Side-chain replacements in a minibinder against a protein adenylyltransferase

The target, a protein adenylyltransferase: MKVNKEHLFKKIISLIKKHGVKKVAIFGSYARGEEKPKSDIDILVEFSERKSLLDIVGIEQELSDALGMKVDLLTEKSISPYLIGRIKKEMKVIYE

The starting binder, 82 residues long: NEKVKLFKKMLKHGMRKYGYEDMPKKELLKKVDFVGDKLIEEYAKGVDPVIFLMEALGISEDDAESMFAELKDYVEEIVKEQ

The site pairs a nonpolar helical patch (target Leu53, Leu54, Ile56 and Val57) with acidic residues (target Asp40, Asp42, Glu60 and Asp72), and the target's stretch from Lys77 to Arg86 lies alongside. The binder meets it mainly through helix 1, with contributions from a loop and helices 2 and 4. No experiment stands behind these structures or outcomes; both are predictions. Each mutant is made from and compared with the current lead, the best design so far.

Q: Binder Lys17, in helix 1, only grazes target Lys51, Leu53, Lys77 and Ser78. What does Lys17→Ile do?

A: It is predicted to strengthen binding, and this mutant becomes the current lead. Ile17 rests against target Ser78. A compact, uncharged side chain probably suits this spot better than a positive one close to the target's lysines.

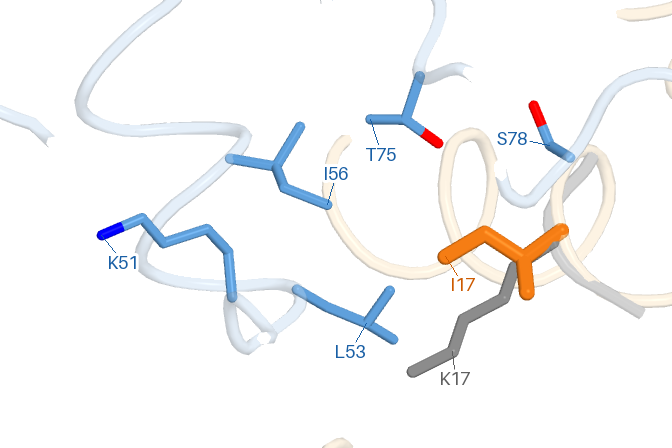
Lys17→Ile, with the old side chain gray, the new one orange, and target residues, including Lys51, Leu53 and Ser78, blue. The close-ups each come from a single predicted structure, whose polar contacts are dashed; the description keeps to bonds found in a majority of the models.

Q: Binder Arg16 forms a salt bridge with target Asp72 and touches Leu74. Binder Glu70, in helix 4, lies against target Ser52 and Leu53 and hydrogen-bonds to the Leu53 backbone. How does Arg16→Leu with Glu70→Asn fare?

A: The pair is computed to be strongly unfavorable. No reliable binding arrangement emerges. Losing the salt bridge or shortening the reach to the backbone could matter, but this mutant cannot separate them.

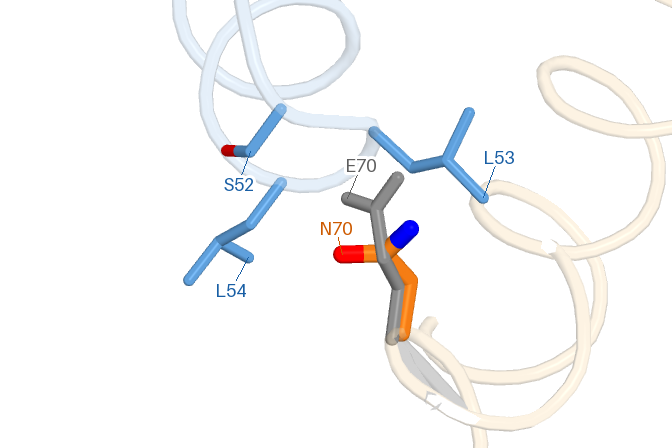
Glu70→Asn, laid onto the earlier design's pose, beside target Ser52, Leu53 and Leu54.

Q: Neither binder Lys5, in helix 1, nor Phe68, in helix 4, keeps a contact with the target. What comes of Lys5→Arg with Phe68→Trp?

A: Predicted binding is about the same, and neither replacement is kept. The new side chains also make no lasting target contact, which likely explains the indifference.

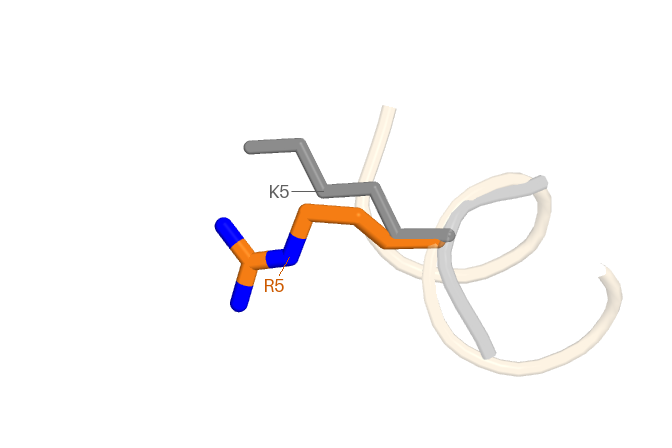
Lys5→Arg, with no target residue near enough to draw.

Q: Binder Glu81, at the end of helix 4, has no regular partner on the target. What about Glu81→Ala?

A: It is computed to be roughly neutral, so the current lead stands. Ala81 finds no partner either, and this charge appears to matter little to the interface.

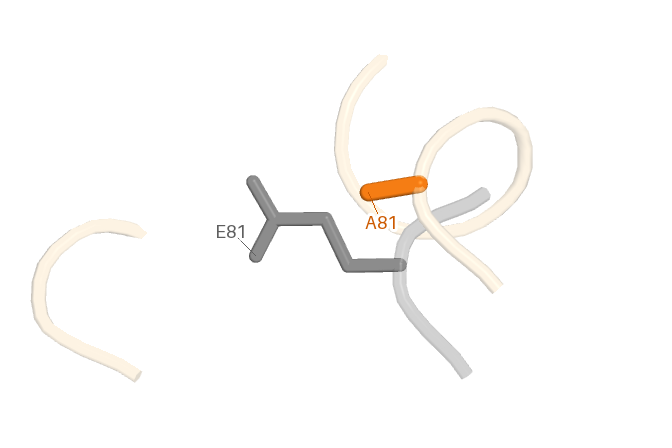
Glu81→Ala, with no target residue within drawing range.

Q: Binder Gly14, in helix 1, just brushes target Leu53. What happens with Gly14→Leu?

A: It is expected to hurt binding badly, and the binder can no longer be placed with confidence. Glycine has no side chain and probably lets the helix approach target Leu53 closely, leaving no room for leucine, however well two nonpolar groups might otherwise match.

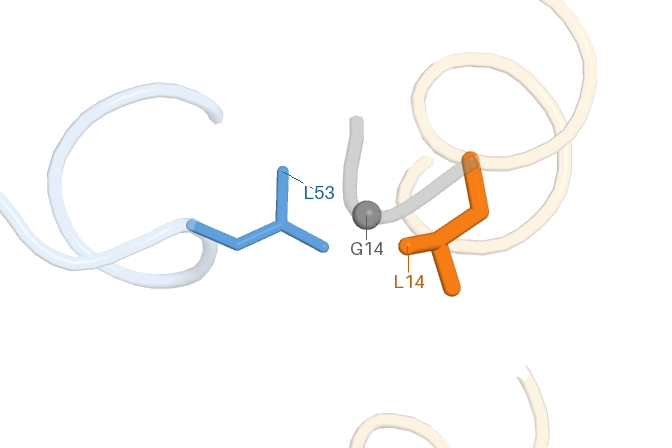
Gly14→Leu next to target Leu53.

Q: Binder Arg16, in helix 1, pairs with target Asp72 and leans on Leu74. What does Arg16→Asn do alone?

A: Weaker binding is predicted, and the mutant's position on the target is uncertain. Short, polar asparagine plausibly gives up the salt bridge while offering little nonpolar surface in return.

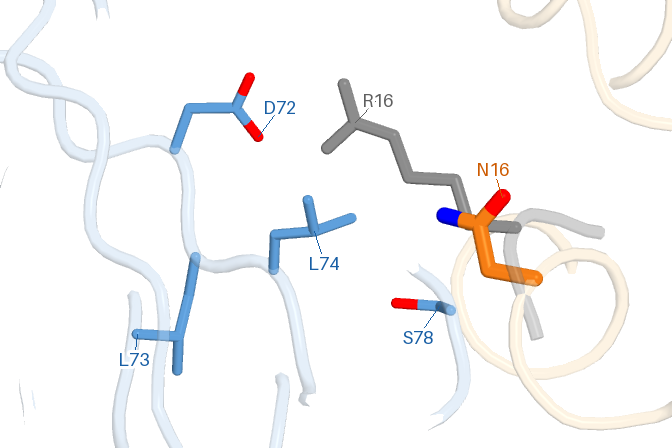
Arg16→Asn near target Asp72, Leu74 and Ser78.

Q: Binder Met10, in helix 1, sits against target Leu53 and Leu54, while binder Lys25, in helix 2, forms salt bridges with target Asp40, Asp42 and Asp72. What follows from Met10→Val with Lys25→His?

A: Together they are predicted to weaken binding greatly. The modelled complex is too doubtful to supply contacts. Valine is shorter than methionine and less suited to a helix, and histidine is shorter than lysine and mostly uncharged, so either could be responsible.

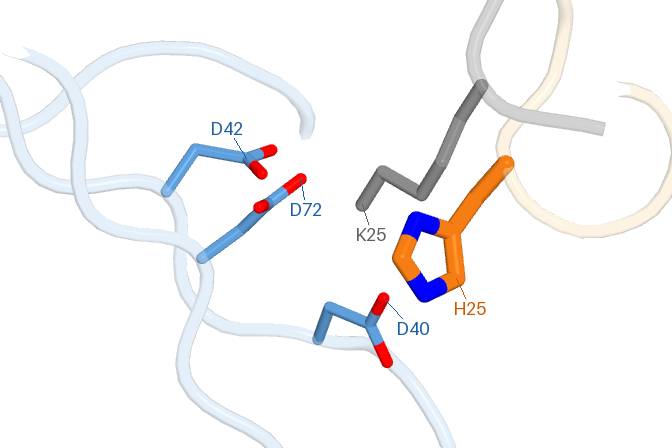
Lys25→His with target Asp40, Asp42 and Asp72.

Q: Binder Ile17 contacts target Ser78, and binder Leu71, in helix 4, lightly touches target Leu53. How does Ile17→Ser with Leu71→His compare?

A: This mutant is computed to be highly unfavorable and has no dependable placement. Both replacements make a nonpolar position more polar, which may cost packing against the target, within the binder, or both.

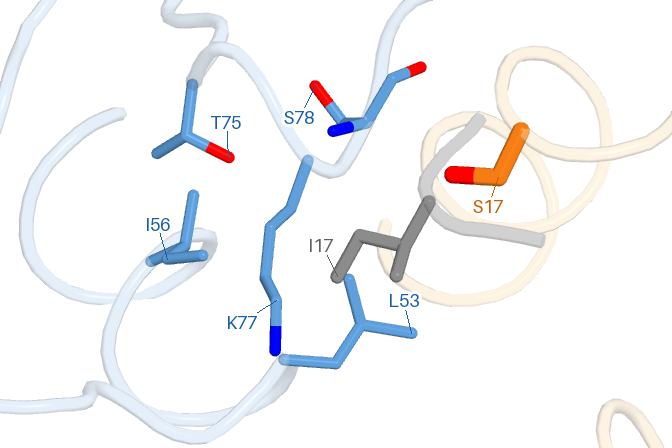
Ile17→Ser among target Leu53, Ile56, Lys77 and Ser78.

Q: Binder Leu71 has only that glancing contact with target Leu53. What is the effect of Leu71→Arg by itself?

A: It is expected to hurt severely, and no trustworthy complex results. So faint a contact hardly explains the loss. Leu71 may help hold the binder's helices together, in surroundings where a charge would be costly to bury.

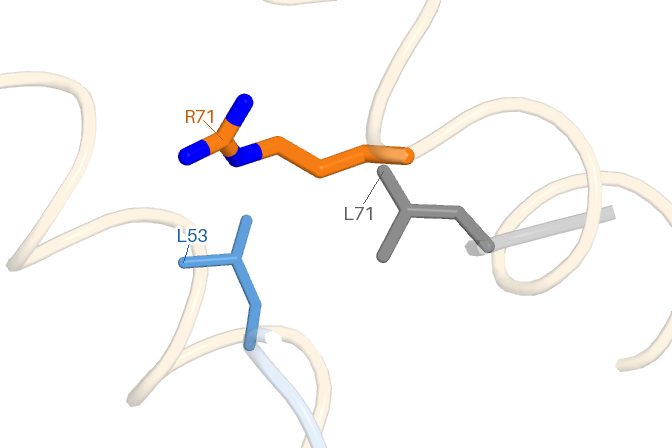
Leu71→Arg beside target Leu53.

Q: Binder Met10 lies across target Leu53 and Leu54. What does Met10→Gln change?

A: Binding is predicted to weaken sharply, with the bound arrangement left unresolved. Glutamine is about as long as methionine but ends in a polar amide, suggesting that these leucines need a nonpolar partner and that length alone is insufficient.

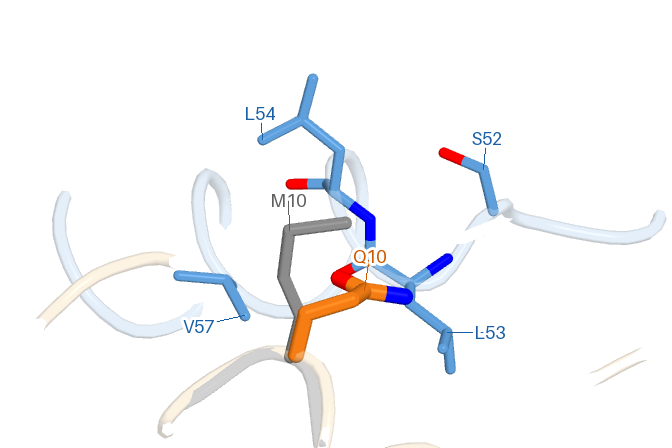
Met10→Gln, superimposed on the earlier design's pose, with target Leu53, Leu54 and Val57.

Q: In helix 1, binder Leu6 touches target Leu54 and Val57, and binder Lys9 lies along target Val57 and hydrogen-bonds to Gln61. What comes of Leu6→Asn with Lys9→Ile?

A: The combination is computed to be very unfavorable. Its contacts cannot be read reliably. Asparagine would bring a polar group to the nonpolar patch, and isoleucine cannot make lysine's hydrogen bond; either may contribute.

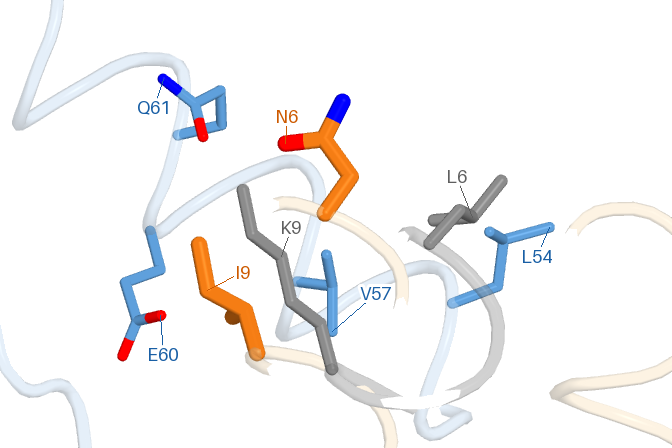
Leu6→Asn and Lys9→Ile facing target Leu54, Val57, Glu60 and Gln61.

Q: With the same contacts to target Leu54, Val57 and Gln61 in play, what about binder Leu6→Lys with Lys9→Glu?

A: These are expected to hurt a great deal, again without a credible placement. Lys6 would put a charge against nonpolar side chains, and Glu9 might be repelled by target Glu60. Their separate shares are unknown.

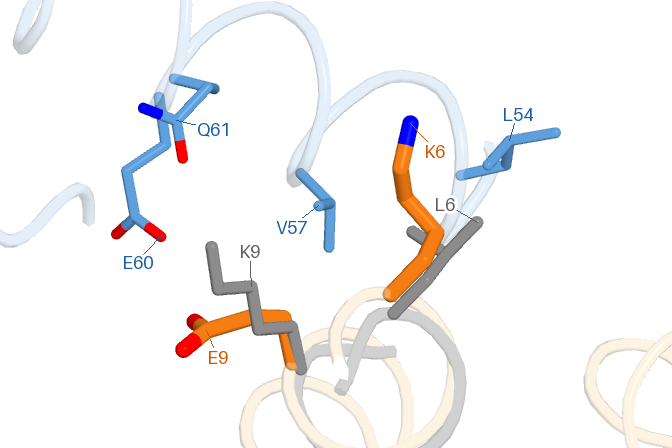
Leu6→Lys and Lys9→Glu opposite target Leu54, Val57, Glu60 and Gln61.

Q: Binder Arg16 engages target Asp72 and Leu74, and binder Glu21, in the loop after helix 1, touches target Ser80. How does Arg16→Leu with Glu21→Gly fare?

A: The pair is predicted to strengthen binding greatly, and both replacements enter the current lead. Leu16 settles against target Leu74 and Ser78, while Gly21 skims target Ser78 and Leu83. Nonpolar packing may make up for the salt bridge, and glycine may let the loop turn more easily, though neither effect is isolated. Since Leu16 is tolerated here, suspicion for the earlier loss shifts toward Glu70→Asn, unless Leu16 depends on Gly21.

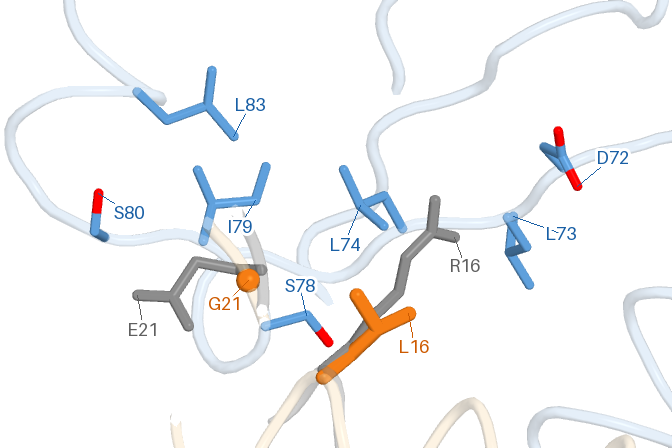
Arg16→Leu and Glu21→Gly with target Asp72, Leu74, Ser78, Ser80 and Leu83.

Q: Binder Leu6 rests on target Leu54 and Val57, whereas binder Met67, in helix 4, has no consistent target contact. What happens with Leu6→Ile and Met67→Leu?

A: They are expected to help, and both are carried forward. Ile6 only brushes target Leu54 and Val57, Leu67 just reaches target Leu53, and binder Ile17 gains contact with target Lys77. A subtle reseating of the helices is possible, but the contacts do not clearly explain the gain or assign it to either replacement.

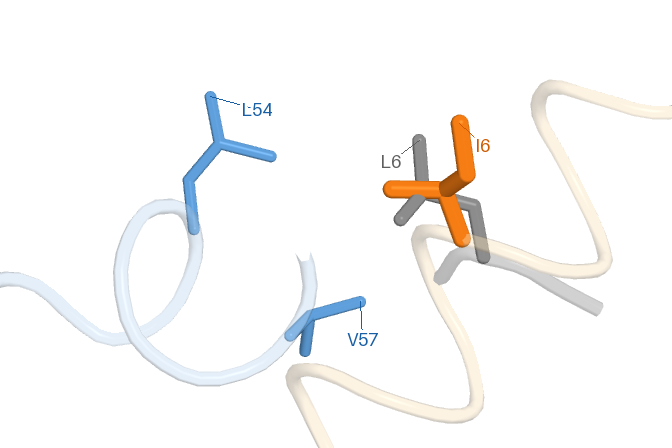
Leu6→Ile beside target Leu54 and Val57.

Q: Binder Tyr74, in helix 4, presses against target Leu54. What does Tyr74→Phe do?

A: Binding is predicted to be essentially unchanged, and the current lead keeps tyrosine. Phe74 makes the same contact, so the ring probably does the work with little help from the hydroxyl.

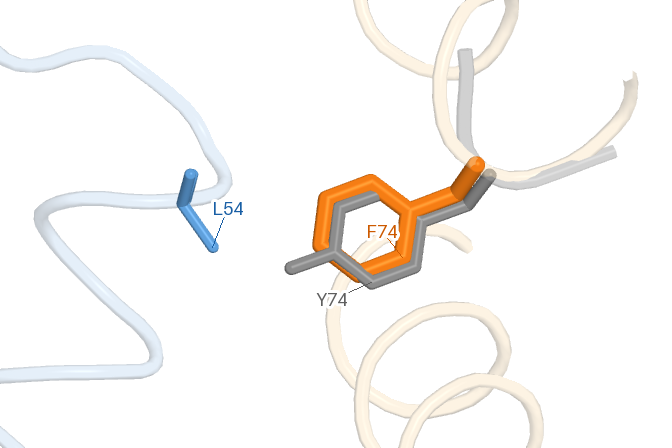
Tyr74→Phe next to target Leu54.

Q: Binder Asp22, in the loop, lies against target Ser80. What is the effect of Asp22→Val?

A: It is computed to be strongly unfavorable. Val22 contacts target Tyr82 instead, and that seemingly suitable pairing does not explain the loss. Aspartate may support the loop's shape, or suit the polar Ser80, in a way that branched valine cannot.

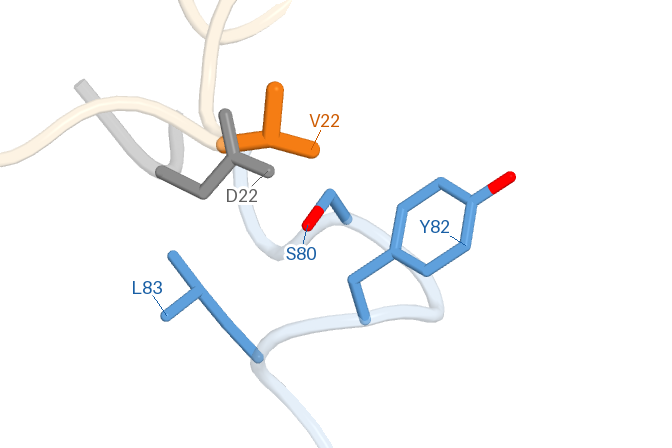
Asp22→Val near target Ser80, Tyr82 and Leu83.

Q: Binder Ile17 meets target Lys77 and Ser78, while binder Glu70 touches target Ser52 and Leu53 and hydrogen-bonds to the latter's backbone. What comes of Ile17→Arg with Glu70→Asp?

A: Much weaker binding is predicted. Arg17 hydrogen-bonds to the backbone of target Lys51 but lies against target Arg50, bringing like charges together. Asp70 still touches target Leu53 but lacks the backbone hydrogen bond and the Ser52 contact. Binder Tyr18 gains a hydrogen bond to target Arg50. Repulsion, aspartate's shorter reach, or both likely outweigh the new bonds.

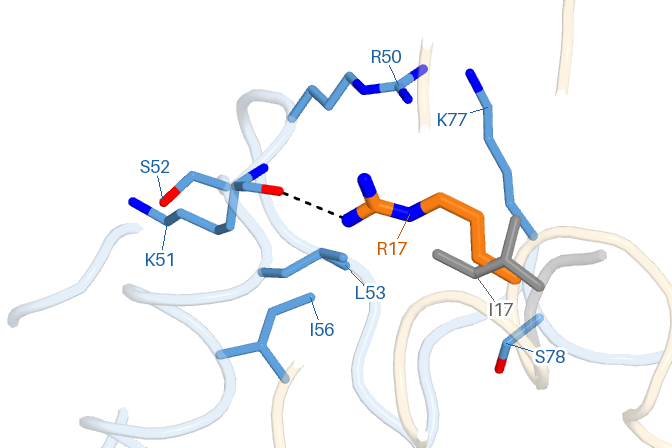
Ile17→Arg among target Arg50, Lys51, Lys77 and Ser78.

The best design overall carries Leu6→Ile, Arg16→Leu, Lys17→Ile, Glu21→Gly and Met67→Leu. It is predicted to bind far better than the starting design, with a confidently modelled interface.

Its sequence: NEKVKIFKKMLKHGMLIYGYGDMPKKELLKKVDFVGDKLIEEYAKGVDPVIFLMEALGISEDDAESLFAELKDYVEEIVKEQ

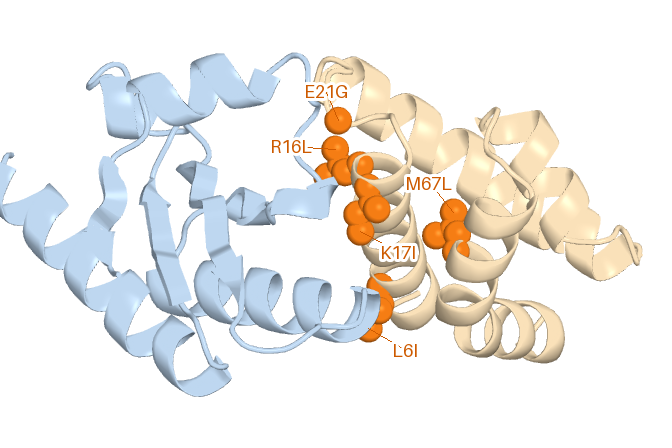
The whole final complex, with the target pale blue, the binder pale orange, and side chains that differ from the start as orange spheres.

For this target, the predictions favor nonpolar cover over Leu53, Leu54 and Val57, supplied by binder Met10 and an aromatic ring at 74, with a nonpolar residue nearby at 6. They also favor aliphatic side chains at binder positions 16 and 17, by target Ser78 and Lys77. The gain with Leu16 is seen only alongside Gly21, and that with Ile6 only alongside Leu67.

Around this packing, the favored design keeps its polar links. Binder Lys9 hydrogen-bonds to target Gln61, binder Lys12 and His13 engage target Glu60, and His13 also covers target Ile56. Binder Lys25 offers a positive charge to target Asp40 and Asp72, binder Glu70 reaches the backbone of target Leu53, and binder Asp22 sits at target Ser80. Evidence for positions 9, 25 and 70 comes only from paired replacements, and 12 and 13 are untested.

The predictions argue against bulk at binder position 14, a polar amide at 10 or 16, a positive charge at 71 and valine at 22. Less certainly, they disfavor polar residues at 6, a positive charge at 17 and a shorter side chain at 70.